Engineer: The target is TatC, a preprotein translocase subunit from Alphaproteobacteria, possibly just one domain: MKAERIDEASLRQLVESFYASVRADDRLGPIFNDAVDDWPAHIDRLVDFWSSVMLSSGRYKGQPVPVHMAHRDRITPDLFDHWLNLWSQTTDAVMVPAAAAALQDKAQRIAESLQLALFFRLGAPPVAGA

The starting nanobody, numbered sequentially rather than by an antibody scheme, is: QVQLQESGGGLVQSGGSLRLSCAASRNMYNLLAAGWYRQAPGNQRELVASIKMLGRTDYVDSVKGRFTISRDIAENTVYLQMNSLNPEDTAVYYCKGAWWNYNGHDYYWGKGTQVTVSS

In silico complex, binder last:
Amino acid sequence: MKAERIDEASLRQLVESFYASVRADDRLGPIFNDAVDDWPAHIDRLVDFWSSVMLSSGRYKGQPVPVHMAHRDRITPDLFDHWLNLWSQTTDAVMVPAAAAALQDKAQRIAESLQLALFFRLGAPPVAGA
Amino acid sequence: QVQLQESGGGLVQSGGSLRLSCAASRNMYNLLAAGWYRQAPGNQRELVASIKMLGRTDYVDSVKGRFTISRDIAENTVYLQMNSLNPEDTAVYYCKGAWWNYNGHDYYWGKGTQVTVSS
Repeated sequence: MKAERIDEASLRQLVESFYASVRADDRLGPIFNDAVDDWPAHIDRLVDFWSSVMLSSGRYKGQPVPVHMAHRDRITPDLFDHWLNLWSQTTDAVMVPAAAAALQDKAQRIAESLQLALFFRLGAPPVAGA
Repeated sequence: QVQLQESGGGLVQSGGSLRLSCAASRNMYNLLAAGWYRQAPGNQRELVASIKMLGRTDYVDSVKGRFTISRDIAENTVYLQMNSLNPEDTAVYYCKGAWWNYNGHDYYWGKGTQVTVSS
């Protein structure tokens, strides 16, 4: 039964299901399984992160990128697209459409910020209307 | 909202040095990336140097070896050390930063500082 709203319980279910898929994935699995020593603790931190960004819980107070990305130094821009596809598949499976769309939009924004912090020089001047 | 204020520009002879400062009104812990851009008359604003959250820097070829971007987290300031300046470096220099906002990131620009290199 899909979760009808974004709350602490549904976010934990989502994070657990998503990272089960990540760990089993041929491309992402080796990277994450090599980088993460303690999966239960890692899942707890990810739930804290998602609770903070979706529910304003305040449980995640660290910097947005460096701690998490220290374990993902092999991640490339095309793997971010793959990561987002798995996130979309998992959110569609776990959440009703409105909740899934909100989580997908947020993940897209977070992925853009992570890629900015890791890979990209600041780009061309802002387009008109920005 | 973040305000960025550039300083350190001015007139310098060819071969000289200047250090530009970009003071931010917000702490650097959430700074994802920062950069210096320049705009000469009749040209588009172009990226000169950038520094990312984990410290990696990038430069356009024309300034490599002469310019160094850095940041001071305690002073909330990004710097551009410019050595061996030549008249082609004459431009208005702008600071740009991207700050994490827990919903993605926002970009902010400074108002610019003039650098003029005389022959």

How does it sit?

Analyst: The structures and binding effects are plausible, but all are computed rather than measured. The binder's Leu32 and Ala33 in CDR1 rest against target Leu116, and Lys52 in CDR2 lies along target residues 117–120. In CDR3, Trp100 meets target Phe49, Pro64 and Ile110, while His105 hydrogen-bonds to target Ser113.

Engineer: I need a binder at least as good as the parent sequence. Does leucine 54 to tryptophan with alanine 98 to phenylalanine clear that bar?

Analyst: No, it is predicted to fall far short, with no reliable placement. CDR2's Leu54 only grazes the target, and CDR3's Ala98 sits against target Leu116. Either new ring might crowd the interface.

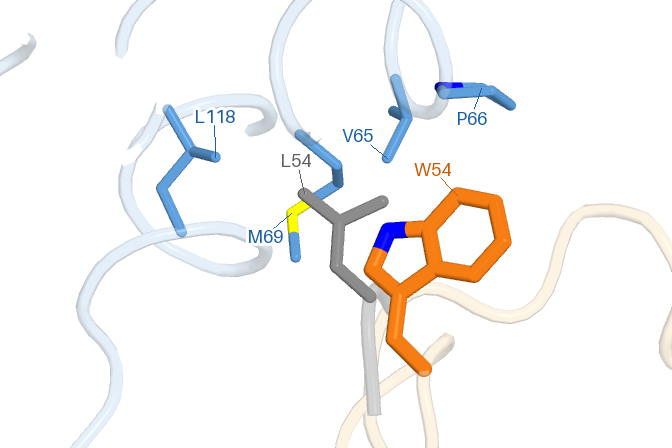
Leucine 54 to tryptophan near target Met69 and Leu118, with the old side chain gray, the new orange and target residues blue. Dashes in these pictures mark polar contacts in a single prediction; some don't hold up in repeat predictions, and the text doesn't count them.

Engineer: Does leucine 54 to isoleucine, tyrosine 102 to phenylalanine and tyrosine 107 to histidine outperform the parent sequence?

Analyst: No, it underperforms badly in prediction, and its position is uncertain. Two changes are conservative, while histidine puts a smaller, polar ring where CDR3's Tyr107 meets target Leu122. Their effects can't be separated.

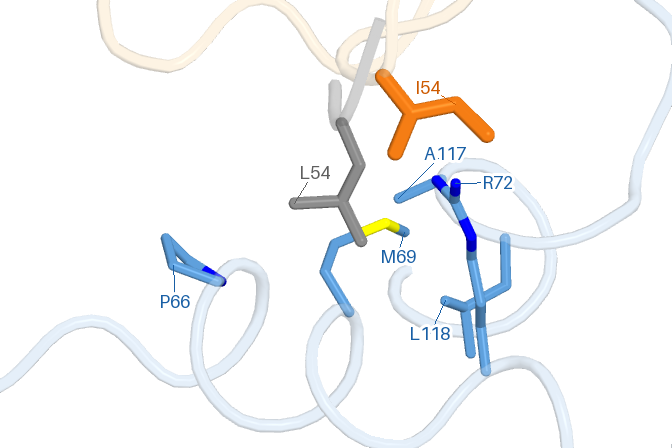
Leucine 54 to isoleucine near target Ala117 and Leu118.

Engineer: Should I expect tyrosine 29 to histidine, serine 50 to threonine and aspartate 58 to phenylalanine to boost binding?

Analyst: No, expect a steep decline, without a dependable binding mode. CDR1's Tyr29 contacts target Gln63, but the two CDR2 residues have no steady partners, so the contacts explain little.

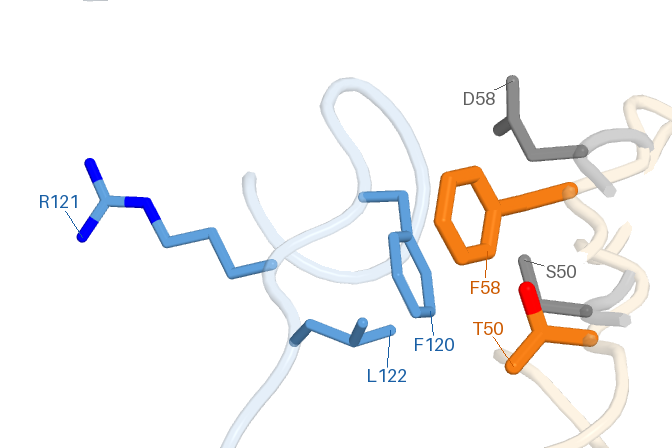
Serine 50 to threonine and aspartate 58 to phenylalanine near target Phe120, Arg121 and Leu122.

Engineer: Does leucine 54 to arginine with asparagine 103 to leucine at least match the parent sequence?

Analyst: No, it is predicted to be far worse and finds no clear placement. Leucine cannot reproduce the hydrogen bond from CDR3's Asn103 to target Lys106, which may contribute.

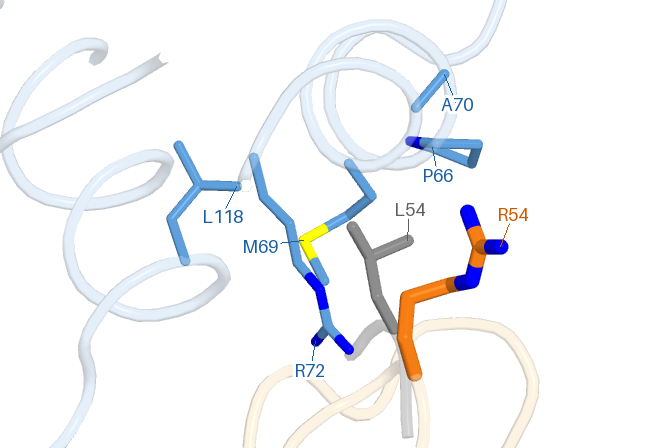
Leucine 54 to arginine near target Met69, Arg72 and Leu118.

Engineer: Is it correct that alanine 33 to isoleucine with leucine 54 to glycine outperforms the parent sequence?

Analyst: Correct, it does in prediction, and becomes the parent sequence. Ile33 lays its larger hydrophobic side chain against target Leu116 and Phe120. The binder shifts, and its Lys52 gains hydrogen bonds to the target backbone at Ala117 and Phe120. Glycine may give the loop room to settle, though neither mutation is isolated.

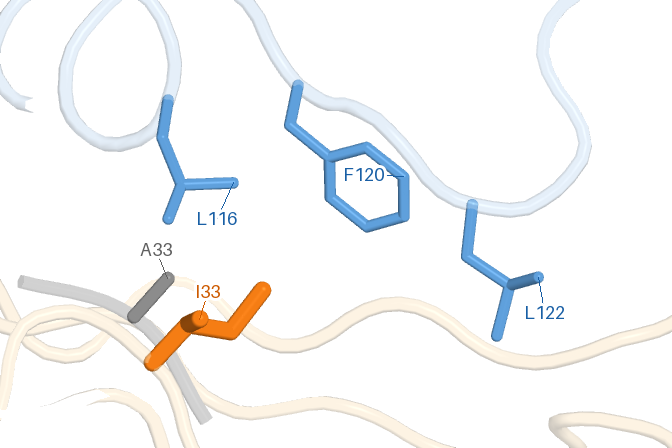
Alanine 33 to isoleucine beside target Leu116, Phe120 and Leu122.

Engineer: Should tyrosine 29 to aspartate, lysine 52 to asparagine and asparagine 103 to proline boost binding?

Analyst: No, expect a large drop. The new residues lose hydrogen bonds to target Gln63, Phe120 and Lys106, respectively, and the binder's Asp58 loses its salt bridge to target Arg121. New contacts, including Pro103 against target Val53, apparently don't compensate.

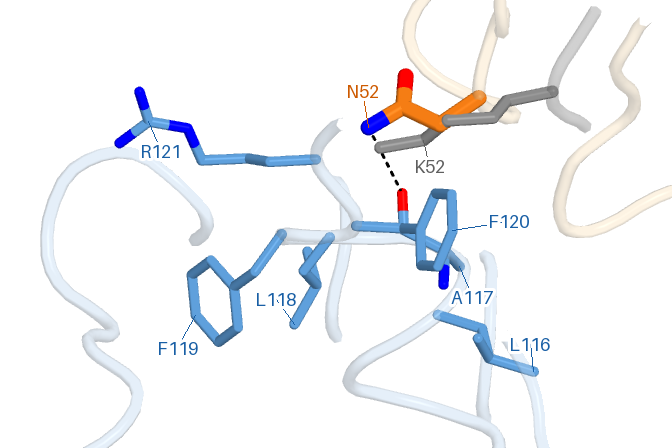
Lysine 52 to asparagine beside target Ala117 and Phe120.

Engineer: Does lysine 52 to isoleucine with glycine 54 to arginine meet my bar?

Analyst: Yes, it is predicted to match the parent sequence, which stays. Ile52 trades backbone hydrogen bonds for hydrophobic contact with target Leu118 and Phe120. Arg54 hydrogen-bonds to target Leu118's backbone but approaches the similarly charged target Arg72. These effects may cancel, and position 54 evidently can accommodate bulk here.

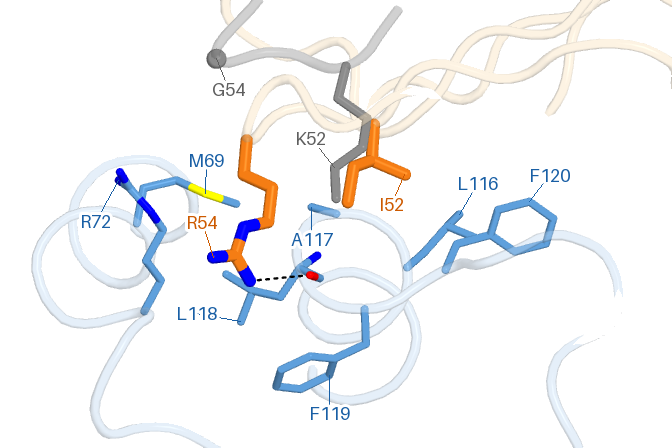
Lysine 52 to isoleucine and glycine 54 to arginine near target Arg72, Leu118 and Phe120.

Engineer: Is glycine 54 to alanine, aspartate 58 to glutamate and tyrosine 107 to phenylalanine an improvement?

Analyst: No, the prediction is much worse. Ala54 still only brushes target Met69, Glu58 keeps the salt bridge to target Arg121, and Phe107 reaches target Leu116 and Pro126. The binder's Lys52 loses its bond to target Ala117, but that hardly explains so large a fall.

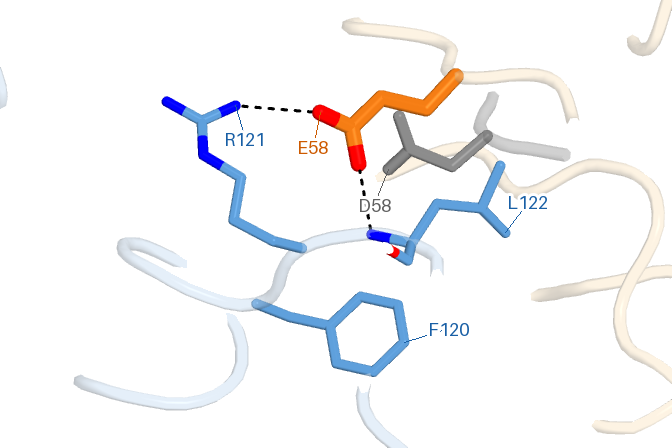
Aspartate 58 to glutamate beside target Arg121 and Leu122.

Engineer: Would arginine 56 to tyrosine with glycine 104 to leucine strengthen binding?

Analyst: No, expect a sharp decline and no settled placement. Tyrosine removes a CDR2 positive charge near target Arg72 and Arg121. However, CDR3's Gly104 hydrogen-bonds through its backbone to target Ser113, where leucine may not fit.

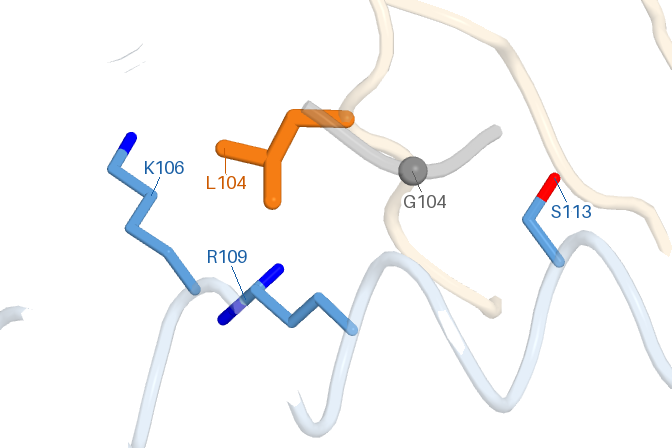
Glycine 104 to leucine near target Lys106, Arg109 and Ser113.

Engineer: Does lysine 52 to asparagine, arginine 56 to glutamate and tyrosine 102 to glycine clear the bar?

Analyst: Yes, it is predicted to surpass the parent sequence and replaces it. Glu56 turns likely repulsion into a salt bridge with target Arg72. Asn52 keeps the backbone bond to target Ala117, while Gly102 gives up contacts with target Tyr60, Gly62 and Pro64. The charge reversal is an appealing explanation, but it isn't tested alone.

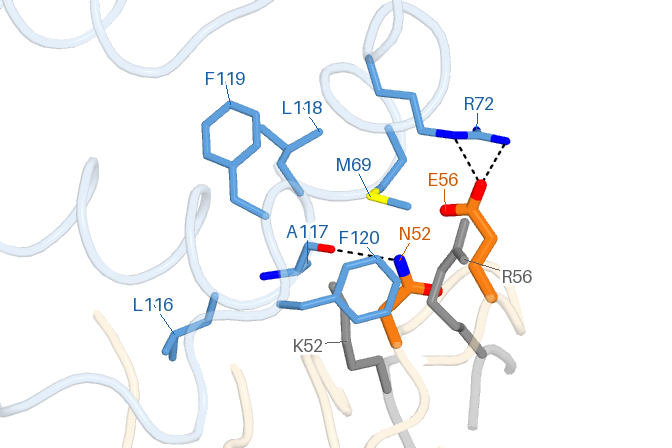
Lysine 52 to asparagine and arginine 56 to glutamate near target Arg72, Ala117 and Phe120.

Engineer: Does leucine 32 to tyrosine with tyrosine 107 to phenylalanine beat the parent sequence?

Analyst: No, it trails far behind in prediction, with no trustworthy fit. Leu32 nestles among target Val65, Ser113 and Ala117, where tyrosine may be too large. Phe107 merely removes a hydroxyl, though it appears in an earlier poor variant too.

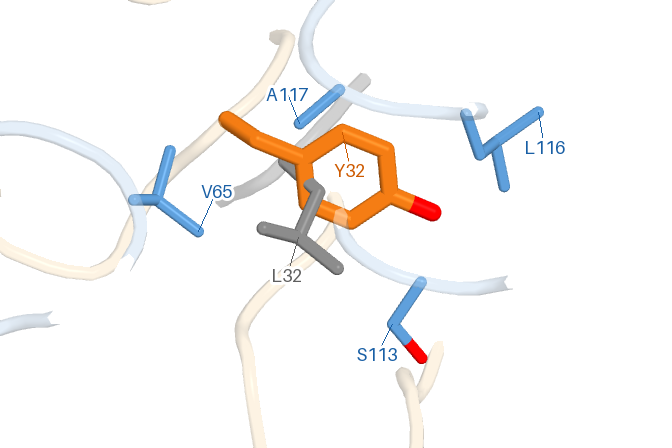
Leucine 32 to tyrosine among target Val65, Ser113 and Ala117.

Engineer: Should I expect a boost from alanine 34 to aspartate with asparagine 52 to phenylalanine?

Analyst: No, expect much weaker binding, with no convincing placement. Aspartate puts a CDR1 charge near hydrophobic target Leu122, and phenylalanine replaces the small side chain bonded to target Ala117 with a bulky ring. Either could be responsible.

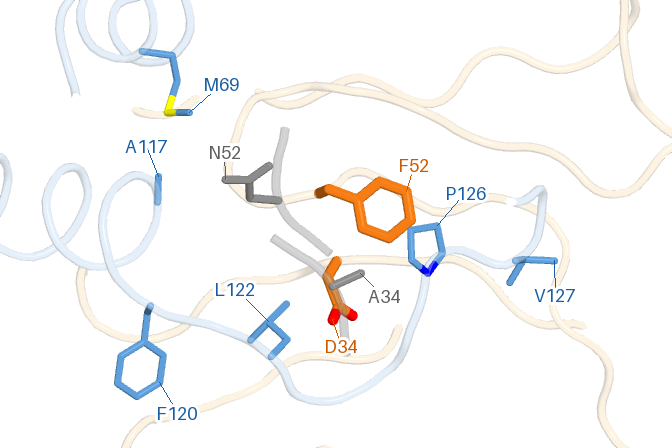
Alanine 34 to aspartate and asparagine 52 to phenylalanine near target Ala117, Phe120 and Leu122.

Engineer: Does leucine 32 to tyrosine, asparagine 52 to aspartate and glycine 104 to serine hold up against the parent sequence?

Analyst: No, it falls far short in prediction and has no reliable position. Tyr32 is suspect again, but aspartate also lacks the amide donor that presumably bonds to target Ala117, and serine adds bulk near target Ser113.

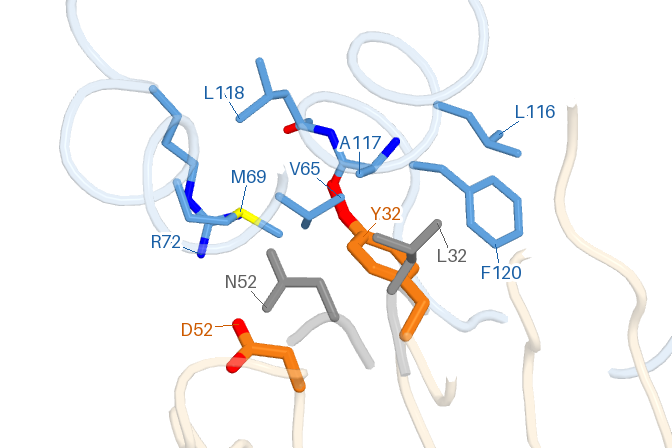
Leucine 32 to tyrosine and asparagine 52 to aspartate near target Val65, Ala117 and Phe120.

Engineer: Is it correct that isoleucine 33 to alanine with glutamate 56 to arginine performs better?

Analyst: Incorrect; predicted performance is on par, and the parent sequence stays. Ala33 loses contact with target Phe120 and Leu122. Arg56 gives up the salt bridge but hydrogen-bonds to target Phe119's backbone. So neither Ile33 nor Glu56 appears essential.

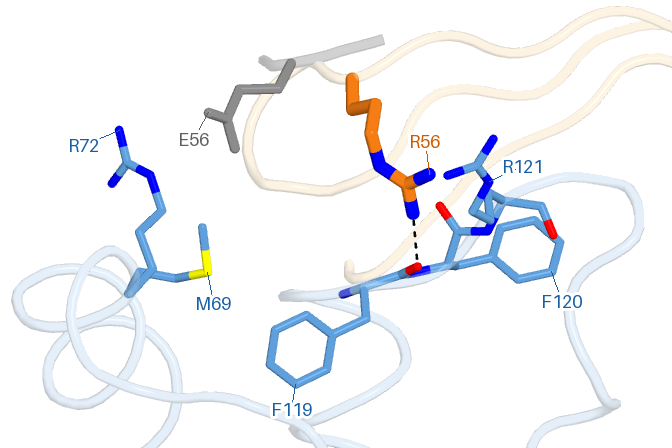
Glutamate 56 to arginine near target Arg72, Phe119 and Arg121.

Engineer: Should aspartate 58 to glutamate with tyrosine 107 to valine boost binding?

Analyst: Yes, a boost is predicted, and this becomes the parent sequence. Glu58 rests on target Phe120, as aspartate does. Val107 gives up target Leu116 and Leu122, while the binder's Leu32 gains contact with Leu116. Removing the ring may let neighbors settle, but the contacts don't clearly explain the gain.

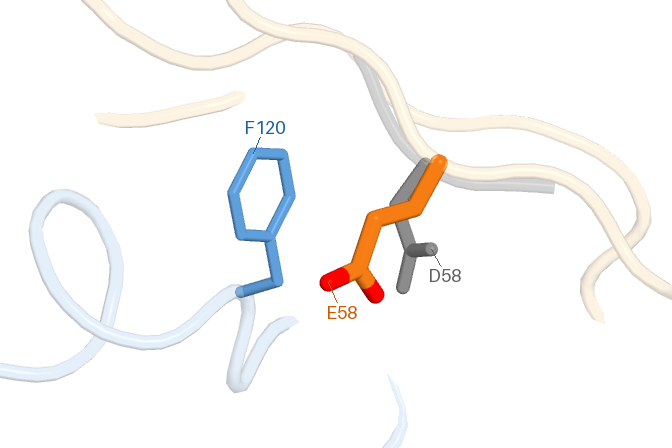
Aspartate 58 to glutamate beside target Phe120.

Engineer: Does asparagine 52 to arginine, tryptophan 100 to phenylalanine and asparagine 103 to aspartate clear the bar?

Analyst: No, it is predicted to be far weaker. Asp103 forms a salt bridge with target Lys106, but Phe100 no longer reaches target Ile110, and Arg52 moves its backbone bond from target Ala117 to Phe120. The binder's Ile33 and framework Tyr37 also lose contacts with target Leu122, suggesting a disturbed fit.

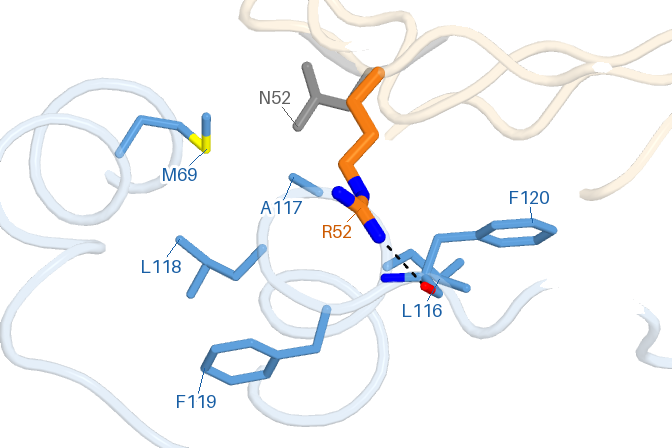
Asparagine 52 to arginine near target Ala117, Phe119 and Phe120.

Engineer: Does isoleucine 33 to alanine, histidine 105 to glutamine and aspartate 106 to glutamate outperform the parent sequence?

Analyst: No, it underperforms heavily in prediction, without a credible placement. Ala33 is tolerated in an earlier variant, and the binder's Asp106 has no steady partner. That casts suspicion on replacing His105, which lies against target Glu112 and Leu116 and hydrogen-bonds to target Ser113.

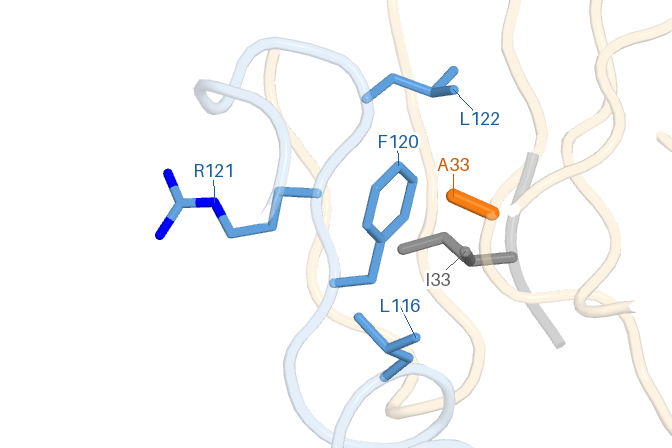
Isoleucine 33 to alanine beside target Leu116, Phe120 and Leu122.

Engineer: Which design is best overall?

Analyst: The one carrying Ile33, Asn52, Gly54, Glu56, Glu58, Gly102 and Val107, predicted to bind far better than the start, with a confidently modelled interface: QVQLQESGGGLVQSGGSLRLSCAASRNMYNLLIAGWYRQAPGNQRELVASINMGGETEYVDSVKGRFTISRDIAENTVYLQMNSLNPEDTAVYYCKGAWWNGNGHDVYWGKGTQVTVSS

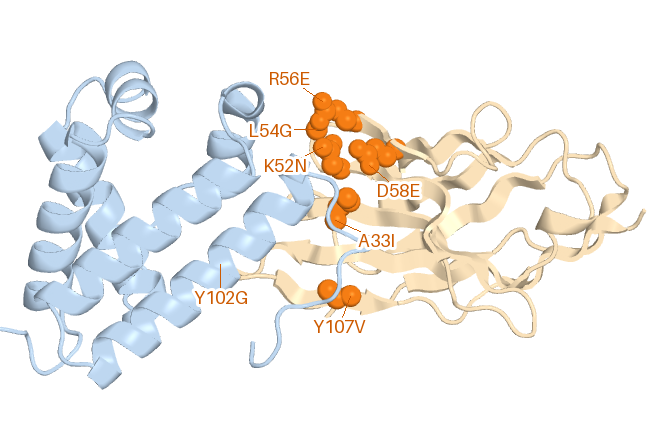
The final complex, with the target pale blue, the binder pale orange and side chains differing from the start as orange spheres.

Engineer: What does this target want from a binder?

Analyst: The predictions favor hydrophobic cover for target Val65, Leu116, Phe120 and Leu122, supplied by the binder's Leu32 and Ile33, with Trp100 against target Pro64 and Ile110. They favor hydrogen-bond partners around that patch: Asn52 for target Ala117's backbone, Tyr37 and Lys96 for target Leu122's backbone, Asn103 for target Lys106 and His105 for target Ser113. Glu56 complements target Arg72, though it appears replaceable.

They disfavor variants with aromatic rings at binder positions 32, 52 or 98, side chains added at 104, or replacements for Trp100, Asn103 or His105. Every variant combines mutations, so these preferences remain inferences.